# Substitutions in a minibinder against ribosomal protein eS24

The target was small ribosomal subunit protein eS24 from Thermoproteaceae.

Target sequence: MSIPMPKLPEGIEAGKLVFKLLNIRENKVIGRKEVTAEAWHVGLPTPSRVQLREEIAKAMGVDVKQVYVVRVITEYGRHRSVIEAHVYDDPNVGERIEPLYIRLRNMPKEEAKKIREEMKKRKTEKKAAAKKQ

Starting binder sequence: GKKEKIIKEFYEEMYESYEDYKENEKEYKKYFIENGYSKSSLKEYKKYYKEEFLEYLYEMYKEFLKKLKKL

Predicted structure:
């Protein structure tokens, strides 16, 4: 069934990224906030995780290093994305306990590729060293 | 072909994600011990972390299915 395109919500127009926080939940065990947000990108490509990381940091009034974008879900046919993110009180905590696959997706692809290559090299060297013992 | 490549990439990502999950588990346990968190706090975080990982696996599977349907 074909459904007509609904009118855009107030304040949303083509060619302009509009970002809004939807919900903030605090995880007191590890000192982080679990954030839900929306981004309207009518007439624009879906924003990158790096761009969304910056938008969340701006909206939360925190350093970008405190923010990790966990999920980006783009709604079919609406040019709207729902973002889930973690905002750590202390960025050093996030770098230690946020899953690696999330951390790598929150940086430019060239940087992530270099880190992946270094990790594979270290694992190979560790395996070889352990075998000789 | 394109279908075989998508399937191969999915399994590779699944394997890497599981390995990352196991390594991250070691790291957050070390962090909790180093900072003197209680055993109950570690148990609660472990449960939370597992639930987040299962959610991530499900989302990855849904993305995999979408790629197959586009063929």
């Amino acid at each position: 069934m074909s459904i007509p395109m609904p009118k855009l919500p107030e304040g949303i127009e083509a060619g302009k990224l509009v970002f809004k926080l939807l919900n903030i939940r605090e995880n007191k065990v590890i000192g982080r906030k679990e954030v839900t947000a929306e981004a309207w990108h009518v007439g624009l490509p879906t924003p990158s995780r790096v761009q969304l990381r910056e938008e969340i940091a701006k909206a939360m009034g925190v350093d970008v290093k405190q923010v990790y974008v966990v999920r980006v879900i783009t709604e079919y046919g609406r040019h709207r994305s729902v973002i889930e993110a973690h905002v750590y009180d202390d960025p050093n905590v996030g770098e230690r306990i946020e899953p690696l696959y999330i951390r790598l997706r929150n940086m430019p692809k060239e940087e992530a590729k270099k880190i992946r290559e270094e990790m594979k090299k270290r694992k190979t060297e560790k395996k070889a060293a352990a075998k000789k013992q | 072909g394109k279908k075989e490549k998508i399937i191969k990439e999915f399994y590779e990502e699944m394997y890497e994600s599981y390995e990352d999950y196991k390594e991250n588990e070691k790291e957050y346990k070390k962090y909790f011990i180093e900072n003197g968190y209680s055993k109950s706090s570690l148990k609660e975080y472990k449960k939370y972390y597992k639930e987040e990982f299962l959610e991530y696996l499900y989302e990855m599977y849904k993305e995999f299915l979408k790629k197959l349907k586009k063929l």

All structures and binding effects described here were predicted by computation, and none was measured.

## 1. N24Q+Y31F+Y45F

The first mutant altered binder N24 and Y31 in helix 1 and Y45 in helix 2, whose partners were unknown because the starting design could not be placed reliably. Predicted binding was essentially unchanged. The pose stayed uncertain, and the starting design remained the parent sequence.

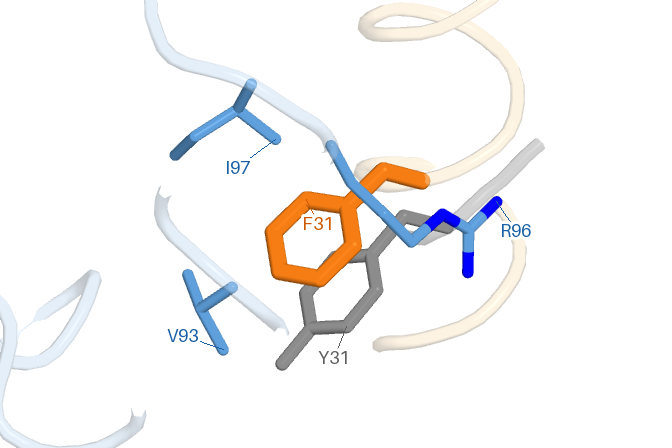
Y31F near target V93, R96 and I97, with the old side chain gray, the new one orange and target residues blue. Only one of the repeated predictions is pictured each time, with dashes for its possible hydrogen bonds; a bond that most other predictions lack is treated as absent in the text.

## 2. E16F+S17A+N24Q

These helix 1 positions likewise had no established partners. Predicted binding improved, and the mutant became the parent sequence. F16 lay against target K120 and K123, Q24 touched target L100 and hydrogen-bonded to R103, and A17 made no stable contact. An aromatic ring on the lysines' aliphatic stems may have helped, although no substitution was isolated.

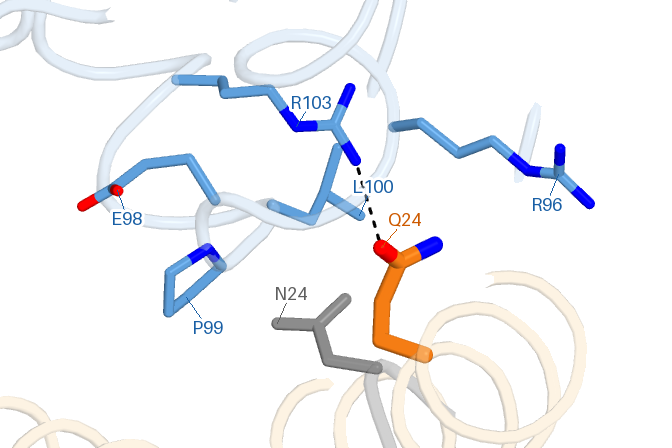
N24Q among target R96, E98, P99, L100 and R103.

## 3. E23Q+E27D+F53E

Binder E23 had grazed target K123, E27 had formed a salt bridge with R96, and F53 had rested on Y101. Predicted binding was reduced, and the pose became uncertain. A shorter acid at 27 or a charge replacing the ring at 53 could have been responsible.

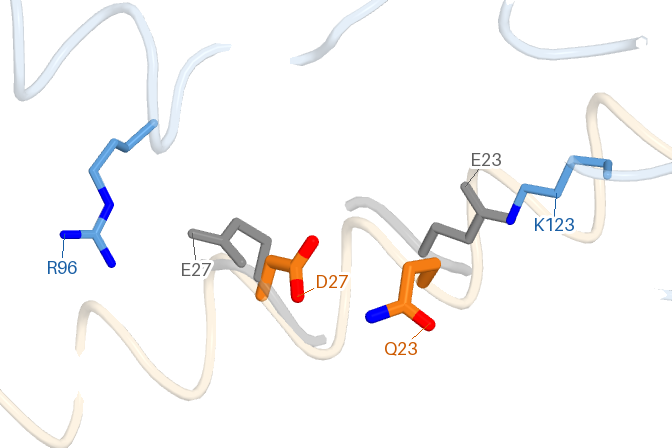
E27D and E23Q beside target R96 and K123.

## 4. Y31F

Binder Y31 had lain across target V93, R96 and I97. Removing its hydroxyl left predicted binding about the same, and the parent sequence was kept. F31 met the same residues, suggesting that the ring made the useful contact.

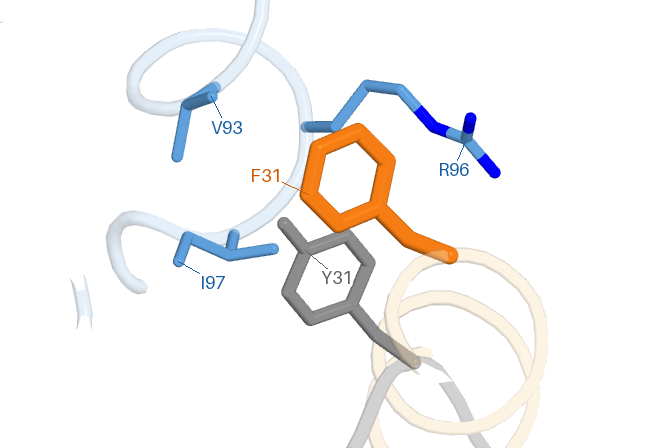
Y31F against target V93, R96 and I97.

## 5. E19F+E27D+E59L

Binder E19 had contacted target K123, while E27 and E59 had paired with R96 and R105. The combination was computed to be strongly unfavorable, leaving no reliable pose. Removing or shortening acids that faced basic residues plausibly weakened electrostatic complementarity.

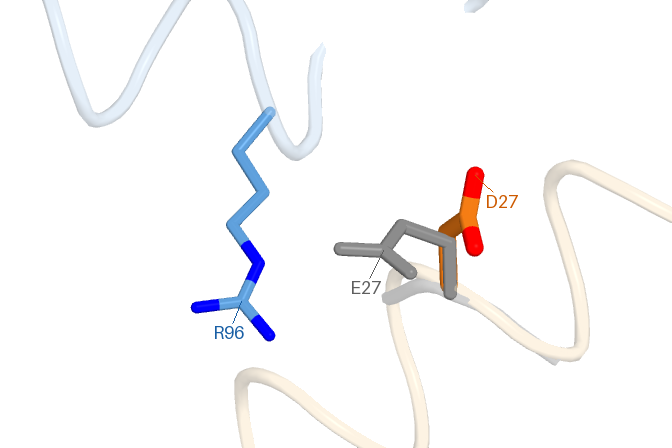
E27D near target R96, with the mutant laid onto the earlier pose.

## 6. Y15D+Y31D+E52Q

Binder Y15 had hydrogen-bonded to target K127, Y31 had covered V93, R96 and I97, and E52 had paired with R71 while touching Y101 and I102. Predicted binding fell, and the mutant could not be placed confidently. Losing the rings or neutralizing E52 might each have contributed.

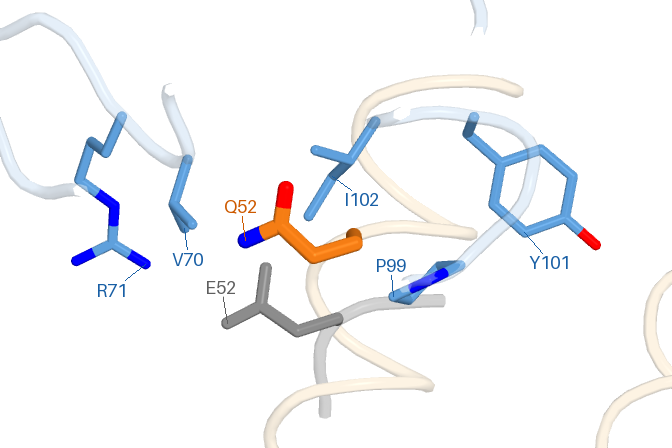
E52Q near target V70, R71, P99, Y101 and I102.

## 7. Y45E

Binder Y45, in helix 2, had touched target I30 and I97 and hydrogen-bonded to the I97 backbone. The substitution was computed to be favorable and entered the parent sequence. E45 formed a salt bridge with target R32, while binder F32 now reached target I30. The acid probably suited the nearby arginine better than the ring had.

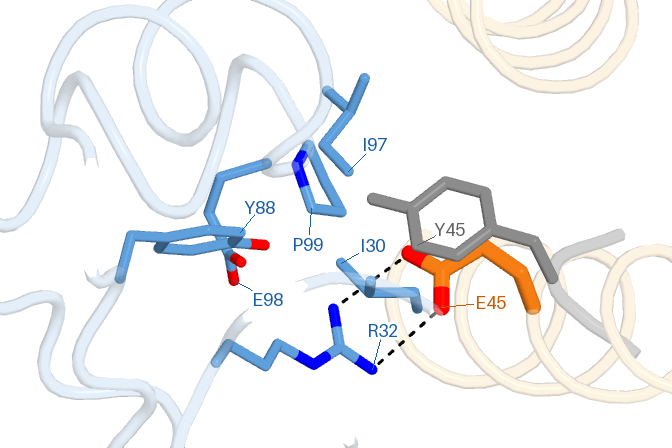
Y45E among target I30, R32, Y88 and I97–P99.

## 8. F16S+Y37F+E45W

Binder F16 had leaned on target K120 and K123, loop residue Y37 had contacted V29 and hydrogen-bonded to its backbone, and E45 had paired with R32. Predicted binding dropped sharply, with no dependable pose. Losing the acid at 45 was a likely contributor, given the preceding mutant.

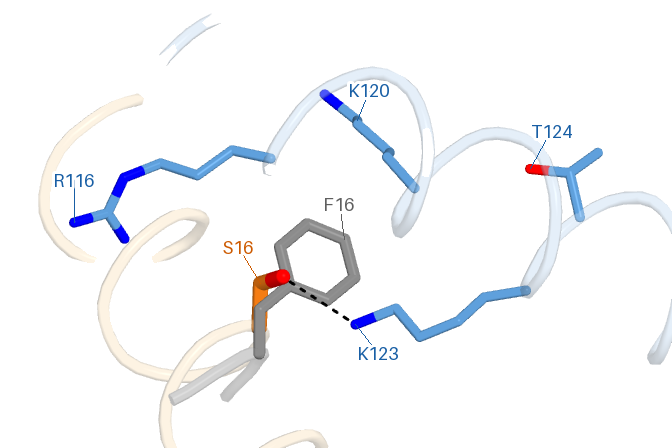
F16S near target R116, K120, K123 and T124.

## 9. S41A

Binder S41, in helix 2, had rested against target V29. There was no appreciable change in predicted binding, so serine was retained. A41 only brushed V29, suggesting that this contact mattered little.

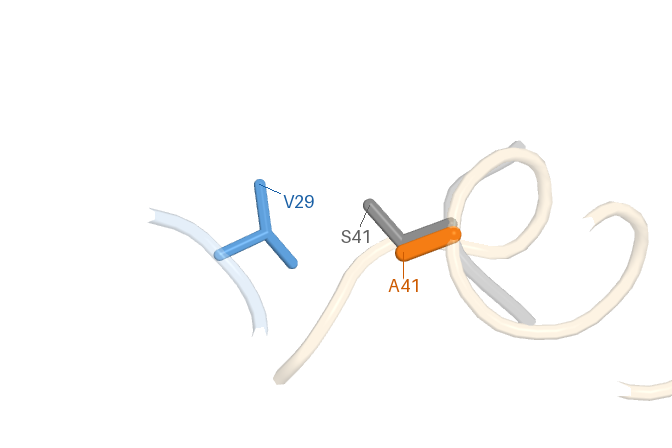
S41A beside target V29.

## 10. Y21N+Y48F+E52D

Binder Y21 had lacked a stable partner. Y48 had touched target V70, H86 and P99 and hydrogen-bonded to E98, while E52 had paired with R71. This mutant was computed to be unfavorable. F48 kept only V70 and H86, and D52 hydrogen-bonded to target Y101 without bridging to R71. The missing hydroxyl and shorter acid were plausible causes.

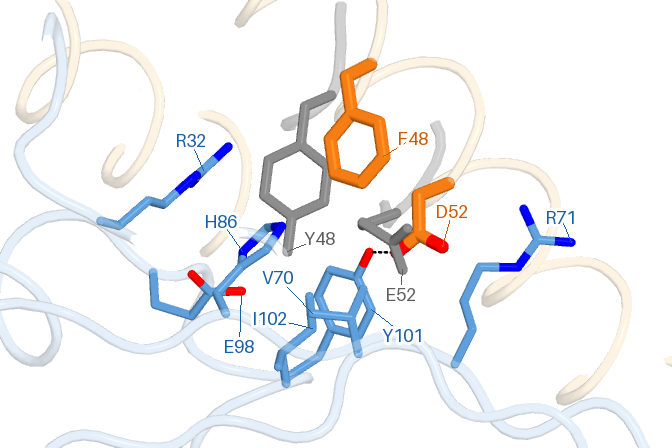
Y48F and E52D near target V70, R71, H86, E98 and Y101.

## 11. F16D+Q24E+E59Y

Binder F16 had contacted target K120 and K123, Q24 had engaged L100, and E59 had only skimmed R105. Predicted binding was reduced. Although E24 gained a salt bridge with target R103, D16 scarcely reached K123 and Y59 found no stable partner. Binder E13 and D20 also lost their salt bridges with target K120 and R116, so helix 1 may have been less well seated.

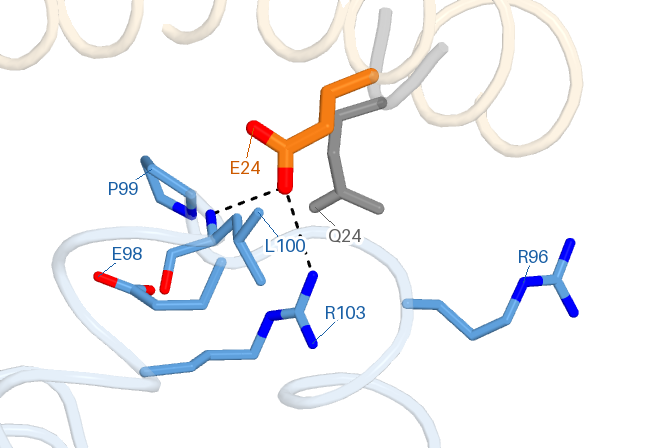
Q24E among target R96, E98, P99, L100 and R103.

## 12. D20F+Y28N+E55L

Binder D20 had touched target L100 and paired with R116 and K123, Y28 had lain on I97, and E55 had made no lasting contact. Predicted binding improved greatly, and all three substitutions joined the parent sequence. F20 nestled against target L100, M119, K120 and K123, N28 hydrogen-bonded to the I97 backbone, and L55 lay along R71. Nonpolar burial may have outweighed the lost salt bridges, but the individual contributions were unresolved.

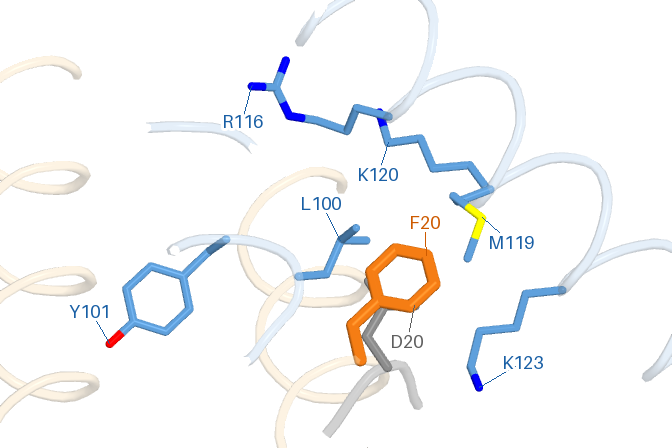
D20F among target L100, Y101, R116, M119, K120 and K123.

## 13. K22L+Y37L+Y56T

Binder K22 had no steady partner, Y37 had hydrogen-bonded to target N27 and touched V29 and I30, and Y56 had spanned Y101 and R105. The set was computed to be unfavorable. L22 made no stable contact, L37 retained only V29, and T56 only Y101. The smaller side chains apparently covered less of the target.

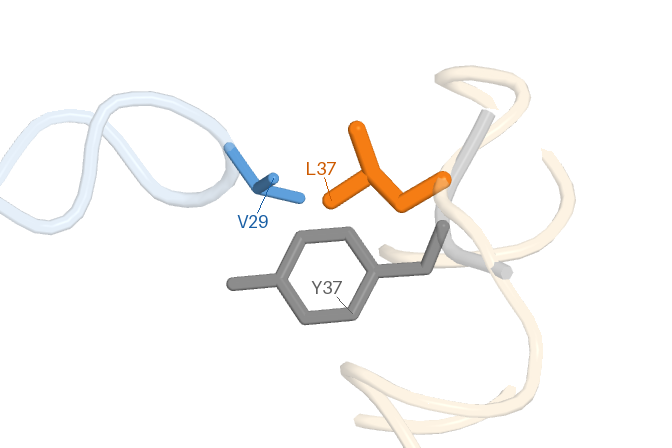
Y37L beside target V29, with the old binder laid onto the new pose.

## 14. E13I+Y37T+Y48F

Binder E13 had paired with target K120 while lying near the like-charged E117. Y37 and Y48 had hydrogen-bonded to target N27 and E84, respectively. A large reduction in predicted binding followed, and the pose became unreliable. The combined loss of polar contacts probably outweighed any relief of repulsion.

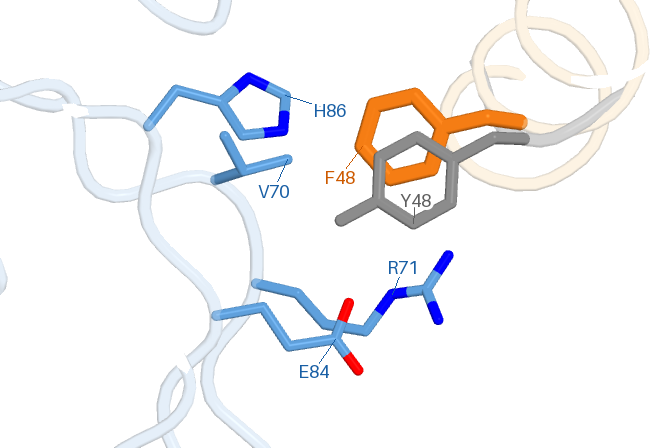
Y48F near target V70, R71, E84 and H86, with the mutant laid onto the earlier pose.

## 15. Y56T

Binder Y56, in helix 2, had packed against target Y101 and R105. Threonine alone reduced predicted binding. It reached only Y101, and binder Y48 and Y49 lost hydrogen bonds to target E84 and R32. Tyrosine's length therefore seemed useful, and this substitution may have explained much of the loss in mutant 13.

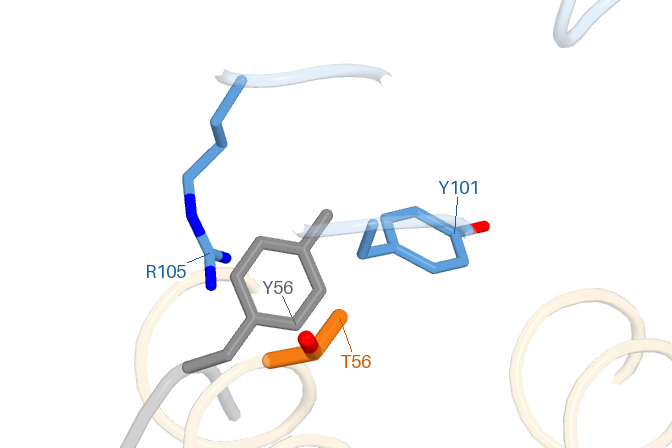
Y56T beside target Y101 and R105.

## 16. Y31F+Y37L+Y56H

Binder Y31 had covered target V93, R96 and I97, Y37 had engaged N27, V29 and I30, and Y56 had met Y101 and R105. Predicted binding declined. F31 kept its partners and added I30, but L37 held only V29 and H56 missed R105. Since Y31F had been neutral earlier, the other substitutions were the likelier causes.

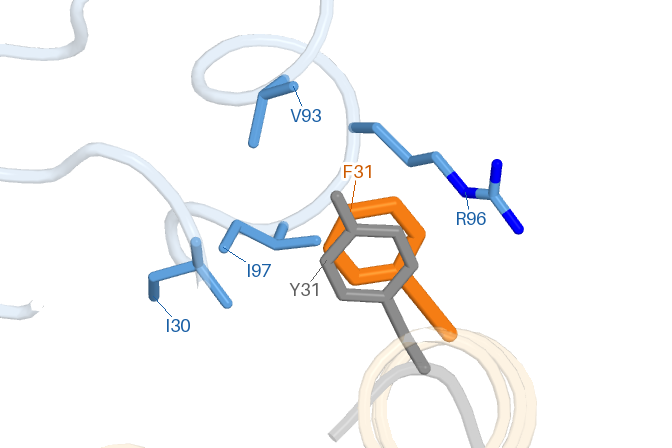
Y31F against target I30, V93, R96 and I97.

## The resulting design

Mutant 12 was the best overall, carrying E16F, S17A, D20F, N24Q, Y28N, Y45E and E55L. It had a confidently modelled interface and far better predicted binding than the start.

Final binder sequence: GKKEKIIKEFYEEMYFAYEFYKEQEKENKKYFIENGYSKSSLKEEKKYYKEEFLLYLYEMYKEFLKKLKKL

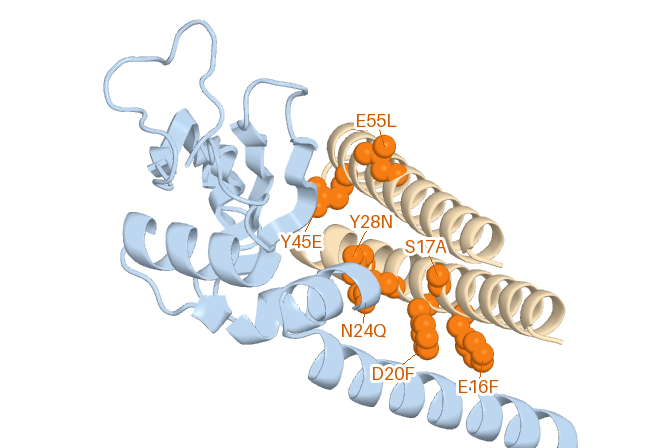
The final complex, with the target pale blue, the binder pale orange and side chains differing from the start as orange spheres.

On helix 1, the predictions favored phenylalanines at binder 16 and 20, against the target's L100, M119 and the stems of K120 and K123. Binder Q24 and N28 offered amides to the target backbone at R96 and I97, and position 31 accepted tyrosine or phenylalanine. In the loop and helix 2, the predictions favored tyrosines at binder 37, 48 and 56, facing target N27, E84 and Y101/R105, respectively, and glutamates at 45 and 52, facing R32 and R71. Binder Y49, F53 and L55 extended this surface.

Only the preferences at 45 and 56 and the tolerances at 31 and 41 rested on single substitutions. Taken together, the predictions argued against shrinking interface rings, removing hydrogen-bonding tyrosine hydroxyls, and shortening or neutralizing glutamates that paired with the target's arginines.